# Fitting a nanobody to a helical face of a plant hexosyltransferase

The target was a hexosyltransferase from seed plants, possibly a single domain of it. Its site posed a mixed chemical problem: a largely nonpolar helical surface lay beside charged residues and a short strand. A binder had to cover the hydrocarbon without stranding nearby polar groups out of reach of water. Every structure and outcome described here was computed, and none was measured in an experiment.

Target sequence: MNCFGGNDQNDEAKFRNPKFVSLLNHLRFYLPEIHPSLEKVVLLDDDVVVQKDLTVLFSLDLHGNVNGAVETCLEGFHRFYRYLNFSDTRISAKFDPQACGWAIGMNIFDLIAWKRANVTSRYHNWQEQNADRMLWKTGTLPAGLLTFYGLVEPLDRRCMCLV

Starting nanobody: QVQLVESGGGLVQAGGSLRLSCAASGYVSTIKVMGWFRQAPGKEREGVAAMILRVGLTLYADSVKGRFTISRDKGKNTVYLQMDSLKPEDTATYYCAALSVRRGRLLPTQWGQGTQVTVSS

Folding the sequences together gives this model.
Amino acid sequence: MNCFGGNDQNDEAKFRNPKFVSLLNHLRFYLPEIHPSLEKVVLLDDDVVVQKDLTVLFSLDLHGNVNGAVETCLEGFHRFYRYLNFSDTRISAKFDPQACGWAIGMNIFDLIAWKRANVTSRYHNWQEQNADRMLWKTGTLPAGLLTFYGLVEPLDRRCMCLV
Amino acid sequence: QVQLVESGGGLVQAGGSLRLSCAASGYVSTIKVMGWFRQAPGKEREGVAAMILRVGLTLYADSVKGRFTISRDKGKNTVYLQMDSLKPEDTATYYCAALSVRRGRLLPTQWGQGTQVTVSS
Repeated sequence: MNCFGGNDQNDEAKFRNPKFVSLLNHLRFYLPEIHPSLEKVVLLDDDVVVQKDLTVLFSLDLHGNVNGAVETCLEGFHRFYRYLNFSDTRISAKFDPQACGWAIGMNIFDLIAWKRANVTSRYHNWQEQNADRMLWKTGTLPAGLLTFYGLVEPLDRRCMCLV
Repeated sequence: QVQLVESGGGLVQAGGSLRLSCAASGYVSTIKVMGWFRQAPGKEREGVAAMILRVGLTLYADSVKGRFTISRDKGKNTVYLQMDSLKPEDTATYYCAALSVRRGRLLPTQWGQGTQVTVSS
């Protein structure tokens, strides 16, 4: 599998402003409500360029997990402590600051498992707790790290070559 | 094909209210999410509010929470944006959009023509 092919021909999409995309980023936590008949979905970030056919991702076994994602902590900096406020006991009492983050740019979601685990309700709970912005400031990834905690299937890093 | 038509824009003084409407027609059964976006002259377009039509669940940008309310008419394919406590910084062209997952992305797939909202101080 040839995994090296980042492509800038779609740079116009990469320049979408944060205020345009921020509402859309919240909508991703409601995918089973948006598409109730879908069982699995591949979701891409707006700056991702598809390099190859993504059909193979739909055959991956997530082993009962909800979110298939490529882990990002190999470089040593993309762990929970970078995104979440571990001085707040709502975070420090429950999570490992060294837990591995994952790449937001490509996710395979099992929507059957999503509904079974009440993922959207977990998202609401964390958003309510973060009304004061003390747990994280902004961004889709911090919310996702909390919402999908314990529900992530690590994908082979070579899956990133498809995008 | 889906067509979206906005109405209800106008000139209003700060502190006032307006109600925008977005009527959808055509293949409306394909619409899963309806949203409102706005764009002031010289600025980038930004998200304002959205509704997941199947369940009536609503989302808002922080800048409008508590002041704007998105709603719909269950008997028609029409969504509304009630805008209260309007501020001069709410001045913009307001666009209705239909959103769906397309090619792995959740994006607007259809836009209305826009309706102008001007809030004077």

Residues are numbered sequentially along each chain, not by an antibody scheme. In the starting model, the nanobody's framework lay against target N17, K19 and F20. CDR1 and CDR2 covered the helical stretch from target H26 to I34, while CDR3 reached from the helices to the strand at target L44. Each design was made from, and compared with, the best so far, called the incumbent.

## Design 1: V55Y/L59V/R105M

V55Y/L59V/R105M was predicted to bind much more weakly than the starting nanobody. Binder V55 had rested on target E33 and binder L59 on target H26, L27 and Y30, while binder R105 had hydrogen-bonded to the backbone of target D45 and V48. Methionine lacks arginine's side-chain donors, but no reliable pose emerged to show which edit mattered.

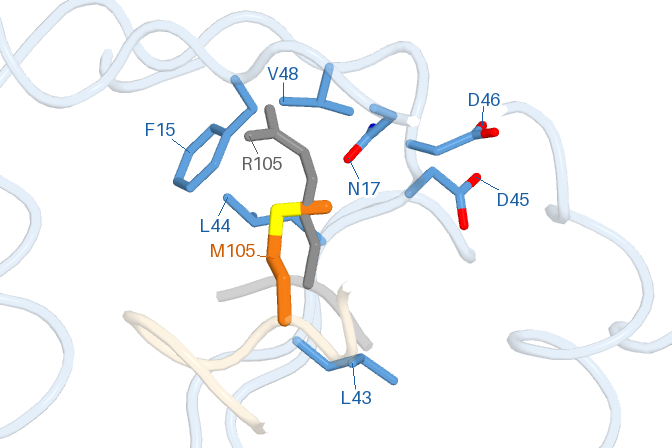
R105M near target L44, D45, D46 and V48, with the old side chain gray, the new one orange and target residues blue. These views use one predicted model apiece and draw its polar contacts as dashes; the description keeps to bonds found in a majority of the models.

## Design 2: R54K/R103A

The modelled interface deteriorated with R54K/R103A. In CDR2, R54 had formed a salt bridge with target E33 and a hydrogen bond to its backbone; lysine kept only the contact with target P36. Binder position 103 merely grazed target L44 before and after. The likelier cause was therefore the loss of arginine's broad guanidinium group at 54, which a positive charge alone apparently could not replace.

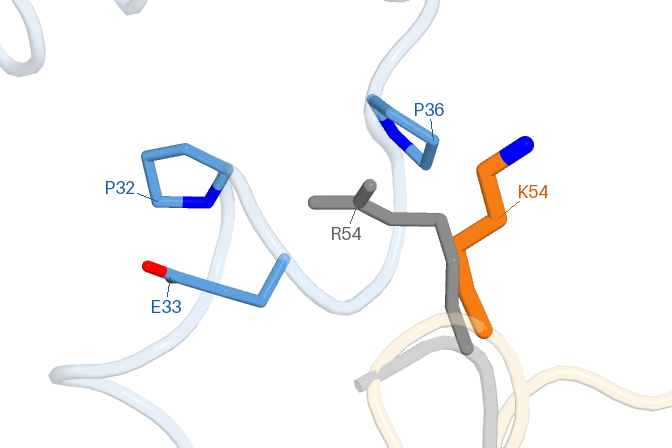
R54K beside target P32, E33 and P36.

## Design 3: R54M/L99Y/G104I

R54M/L99Y/G104I made the modelled interface far worse. Binder M54 lost the polar bonds to target E33, and binder Y99 met target I34 instead of L24. Binder I104 kept glycine's backbone bond to target L44 and added packing there, but the framework lost its backbone bonds to target N17 and K19. The bulkier CDR3 may have eased the framework away from the target.

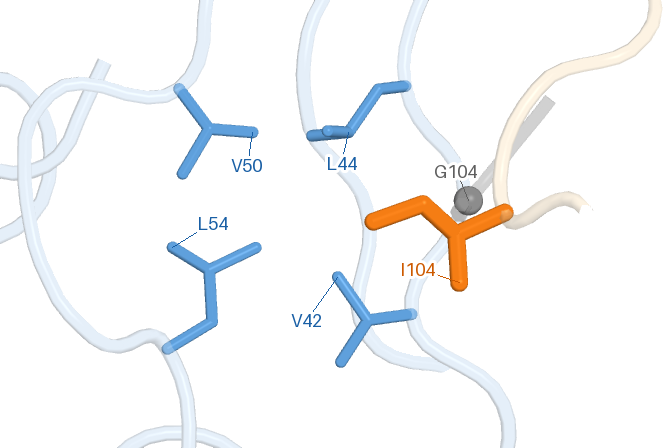
G104I with target V42, L44, V50 and L54.

## Design 4: L106R

The single edit L106R was predicted to weaken binding greatly. The CDR3 leucine had packed against target L27, whereas arginine found no steady partner. The pose shifted, and binder G47 lost its backbone bond to target K19. Burying a charge against hydrocarbon is costly, which probably explained the retreat.

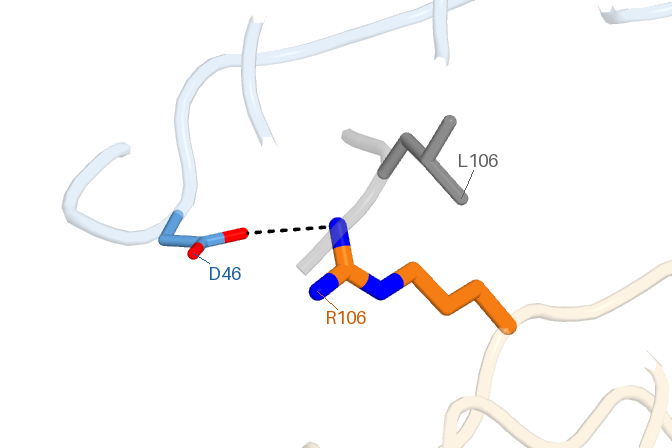
L106R near target D46, with the old binder laid onto the new pose.

## Design 5: L57I/L59T/V101S

With L57I/L59T/V101S, predicted binding was weaker. Binder I57 still lay on target Y30, but the smaller T59 gave up target H26, L27 and Y30 for L23. Binder S101 replaced packing on target H35 with a hydrogen bond, and binder G104 lost its bond to target L44. The new polar contact seemed insufficient to repay these losses.

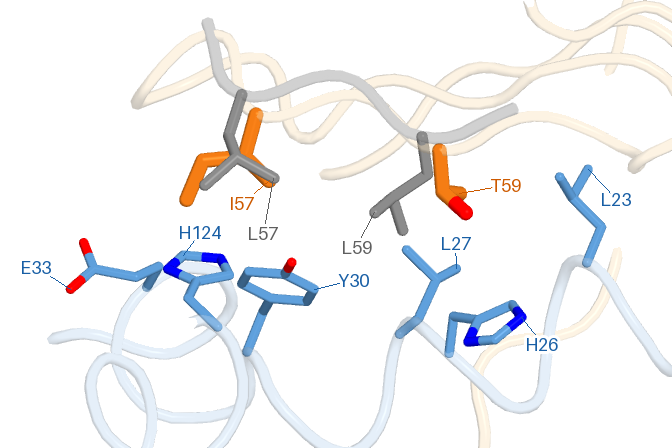
L59T and L57I with target L23, H26, L27 and Y30.

## Design 6: V33Y

V33Y alone caused a large deterioration in the modelled interface, leaving no dependable pose. The CDR1 valine had nestled against target L27 and I34, in the middle of the nonpolar surface. That space was probably too tight for a phenol ring.

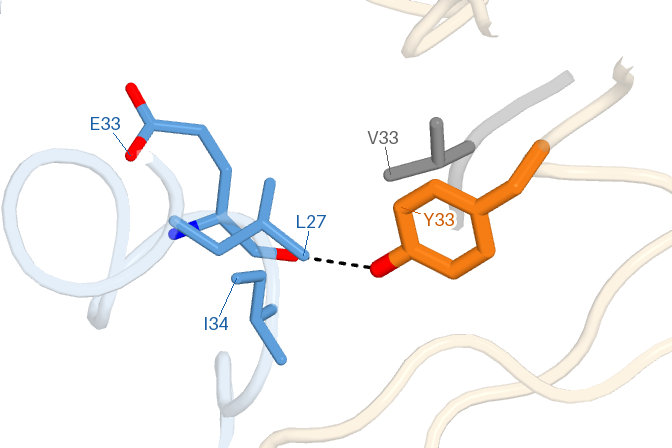
V33Y beside target L27, E33 and I34.

## Design 7: V55T/V101L/L106I

V55T/V101L/L106I was predicted to bind more tightly and became the incumbent. Each edited residue kept its partner: T55 lay on target E33, L101 on target H35 and I106 on target L27. Binder K32 gained contact with target H35 and binder L57 with target E33. Binder R54 lost its salt bridge but still bonded to the backbone of target E33, so the bridge appeared dispensable. Small adjustments of shape may have improved the fit, though no edit could be credited separately.

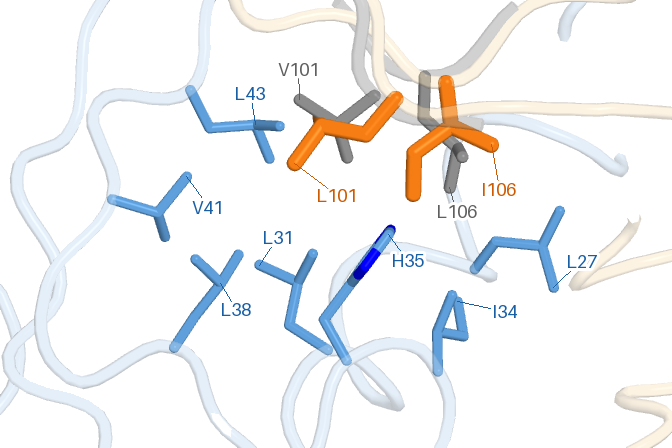
L106I and V101L among target L27, L31, I34, H35 and L43.

## Design 8: R105Y/I106Y/P108K

The modelled interface deteriorated sharply under R105Y/I106Y/P108K, and the pose moved. Binder Y105 left target L44, D45 and V48 to make hydrogen bonds around target V42 and D53 to T55. Binder Y106 abandoned target L27 for V42 and L54, and binder K108 traded proline's packing on target F20 and L24 for a bond to the backbone of target V48. The framework also lost contacts with target N17 and F20. The new bonds apparently did not make up for the original seat.

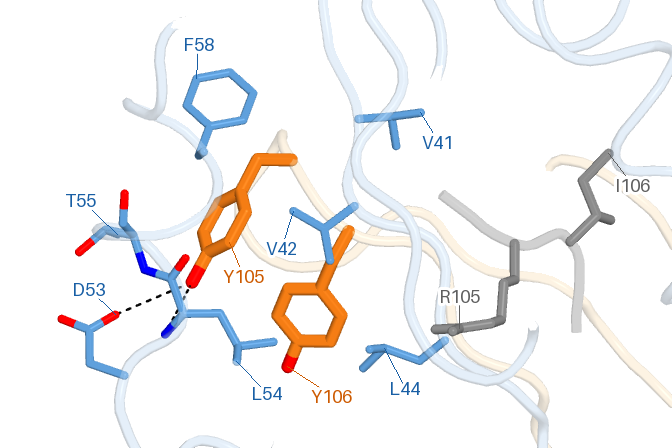
R105Y and I106Y with target V42, D53, L54 and F58, the old binder laid onto the new pose.

## Design 9: K32T/G104A

Much weaker binding was predicted for K32T/G104A. In CDR1, the shorter T32 still touched target I34 but no longer reached H35. Binder A104 lost the backbone pairing with target L44 and only brushed target L38 and F58, while the pose shifted and framework contacts with target N17 and F20 gave way. Since isoleucine had preserved that pairing in design 3, simple crowding by a methyl group was an unlikely explanation.

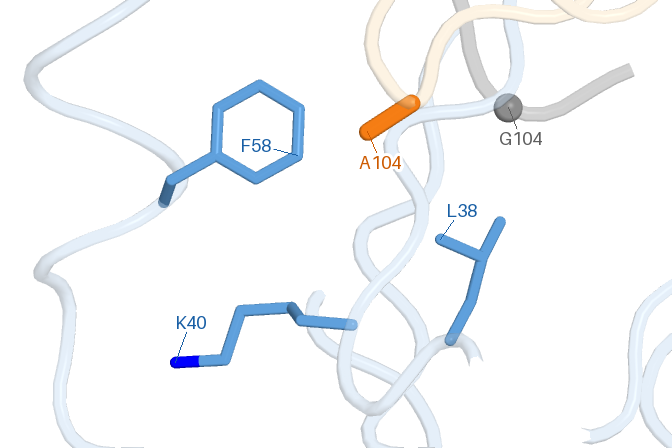
G104A near target L38, K40 and F58, with the old binder laid onto the new pose.

## Design 10: R54V/R105L/I106Y

R54V/R105L/I106Y left the modelled interface much poorer. Binder V54 retained target P36 but lost E33, and binder L105 lost its hold on target L44 and the nearby backbone. Binder Y106 spread across target L27, L31 and I34 and hydrogen-bonded to H35. Whatever the ring offered, it did not rescue a design lacking both arginines.

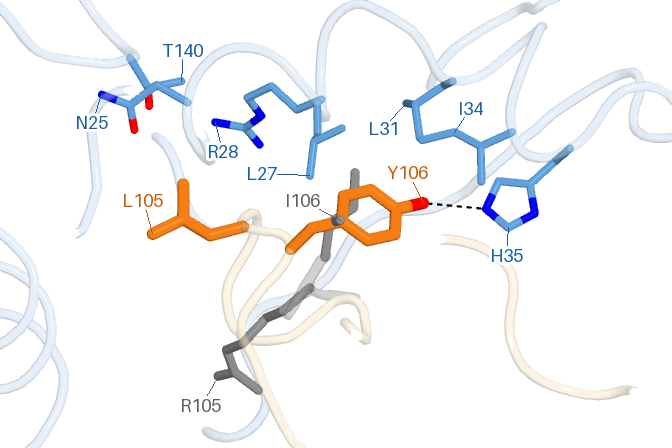
I106Y and R105L with target N25, L27, L31, I34, H35 and T140.

## Design 11: M34V/L57T

The modelled interface improved with M34V/L57T, which was carried forward as the incumbent. Binder T57 kept leucine's contact with target Y30 and turned packing against target E33 into a hydrogen bond. Binder T55 now bonded to that glutamate too. Threonine plausibly suited this boundary by offering hydrocarbon to the ring and a hydroxyl to the acid. Binder position 34 had no steady target contact in either form, although an indirect effect remained possible.

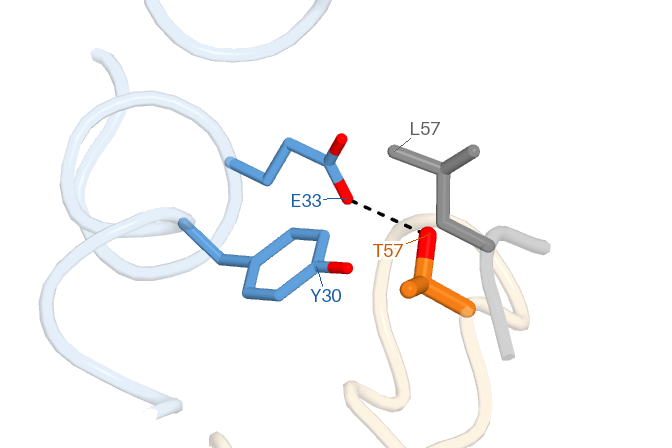
L57T beside target Y30 and E33.

## Design 12: L99I

L99I was predicted to tighten binding further, and this design replaced the incumbent. Leucine in CDR3 had touched target L24; isoleucine touched L27 as well. Binder I106 gained contacts with target R28 and L43, and framework E44 formed a hydrogen bond to target N17. Moving a branch closer to the backbone, with no added bulk, seemed to seat the loop more snugly.

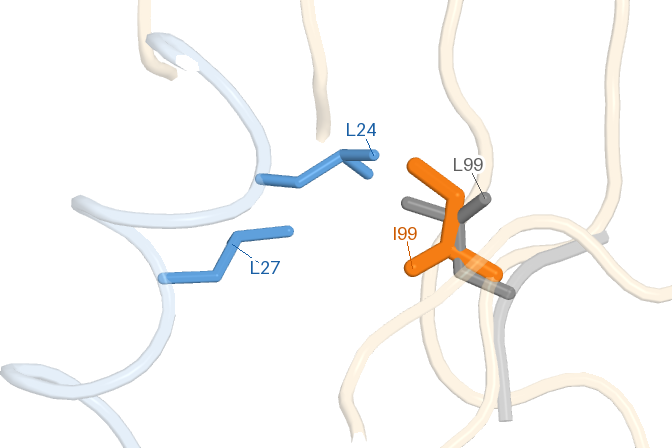
L99I against target L24 and L27.

## Design 13: L59I/R105K

Predicted binding was essentially unchanged by L59I/R105K, so the incumbent stayed. Binder I59 kept target L27 and Y30 and exchanged H26 for L23. Like arginine, binder K105 lay along target L44 and D46 and bonded to the backbone of V48, and it added a bond to the backbone of D46. A long cationic donor of either kind appeared adequate here.

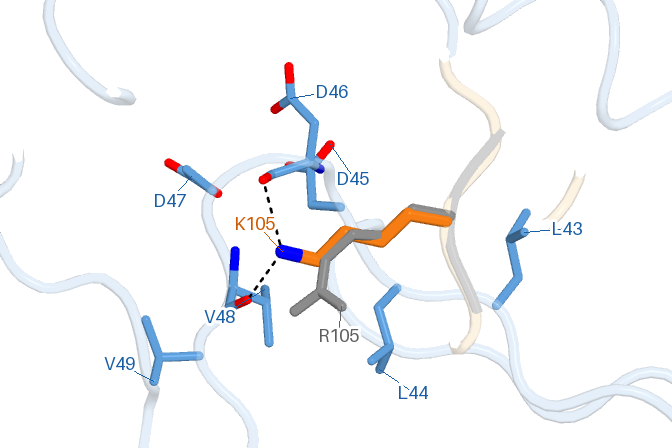
R105K with target L44, D45, D46 and V48.

## Design 14: I52L/L101E/P108T

I52L/L101E/P108T was predicted to bind far more weakly, and no trustworthy pose was found. Binder I52 had fitted among target L27, Y30, E33 and I34, binder L101 against target H35, and binder P108 against target F20 and L24. Altered branching, a newly buried charge or a loosened loop could each have been responsible.

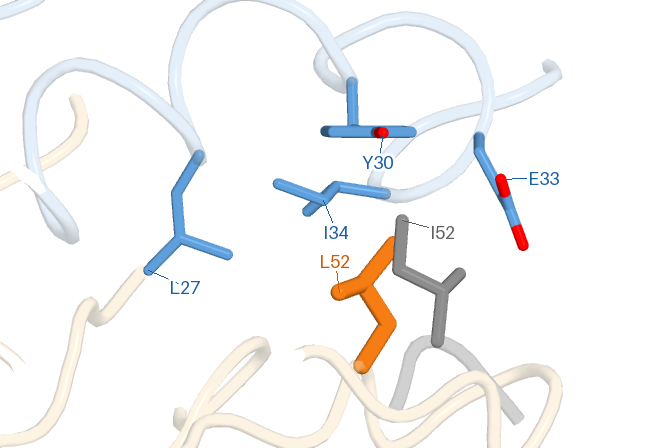
I52L among target L27, Y30, E33 and I34.

## Design 15: T57R/L59I/G104S

The modelled interface held about level with T57R/L59I/G104S, and the incumbent was retained. Binder R57 stayed on target Y30, formed a salt bridge with target E33 and hydrogen-bonded to target H124. Binder I59 added target L23 to leucine's contacts. Binder S104 preserved the pairing with target L44 and also bonded to the backbone of target V42. These additions brought no evident gain, perhaps because polar groups must shed water before they can pair.

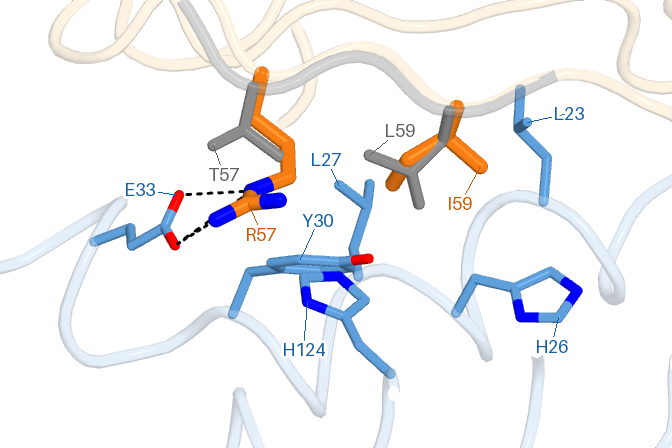
L59I and T57R with target L23, H26, L27, Y30, E33 and H124.

## Design 16: R54K/L101S/I106V

R54K/L101S/I106V brought a steep fall in predicted binding. Binder K54 scarcely reached target E33 and P36, and binder S101 hydrogen-bonded to target H35 in place of packing on it. The smaller V106 left target L27, R28 and L43 for H35. The pose shifted and framework contacts with target N17 and F20 were lost, possibly because both loops had loosened together.

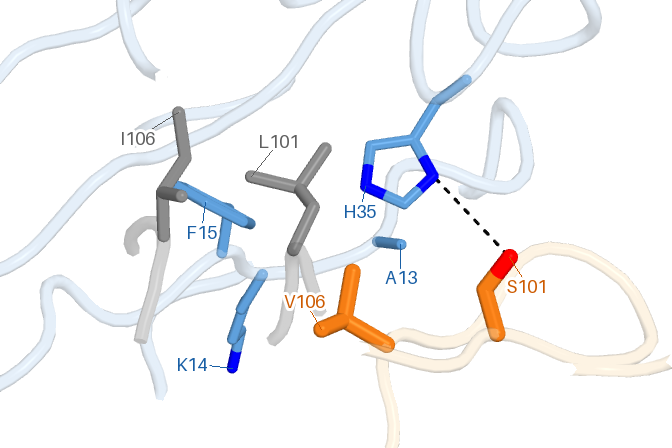
I106V and L101S with target F15 and H35, the old binder laid onto the new pose.

## What the target wants from a binder

The best was design 12, which carried M34V/V55T/L57T/L99I/V101L/L106I. It had a confidently modelled interface and was predicted to bind far more tightly than the starting nanobody.

Final sequence: QVQLVESGGGLVQAGGSLRLSCAASGYVSTIKVVGWFRQAPGKEREGVAAMILRTGTTLYADSVKGRFTISRDKGKNTVYLQMDSLKPEDTATYYCAAISLRRGRILPTQWGQGTQVTVSS

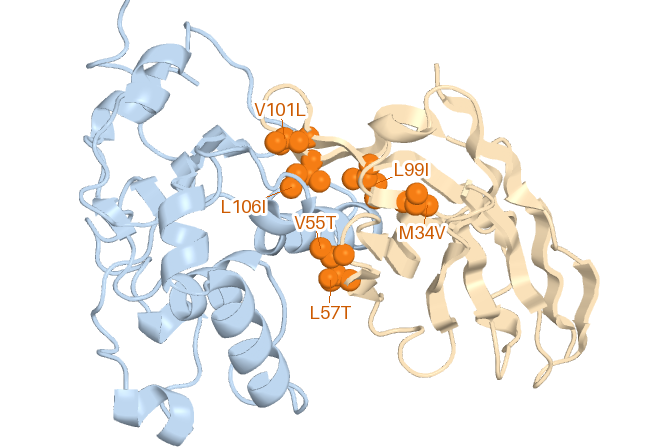
The final complex, with the target pale blue, the binder pale orange and side chains that differ from the start as orange spheres.

The predictions favored closely fitted aliphatic side chains around target L24, L27 and I34: valine at binder position 33, isoleucine at 52, 99 and 106, and leucine or isoleucine at 59. Leucine at binder 101 covered target H35. The clearest things to avoid, each tested alone, were tyrosine at binder 33 and arginine at 106.

At the polar margins, the predictions favored hydrogen-bond donors, although the evidence came from combined edits. Target E33 was served by binder T55, T57 and R54, and every design that replaced that arginine fared worse. Binder 105 accepted arginine or lysine, while designs with uncharged replacements fared badly. Glycine at binder 104, or serine in one combination, maintained the backbone pairing with target L44.

The favored models also kept binder F37, P108 and W111 on target F20, and the framework backbone bonded to target N17 and K19. New contacts elsewhere never compensated for a shift away from this arrangement.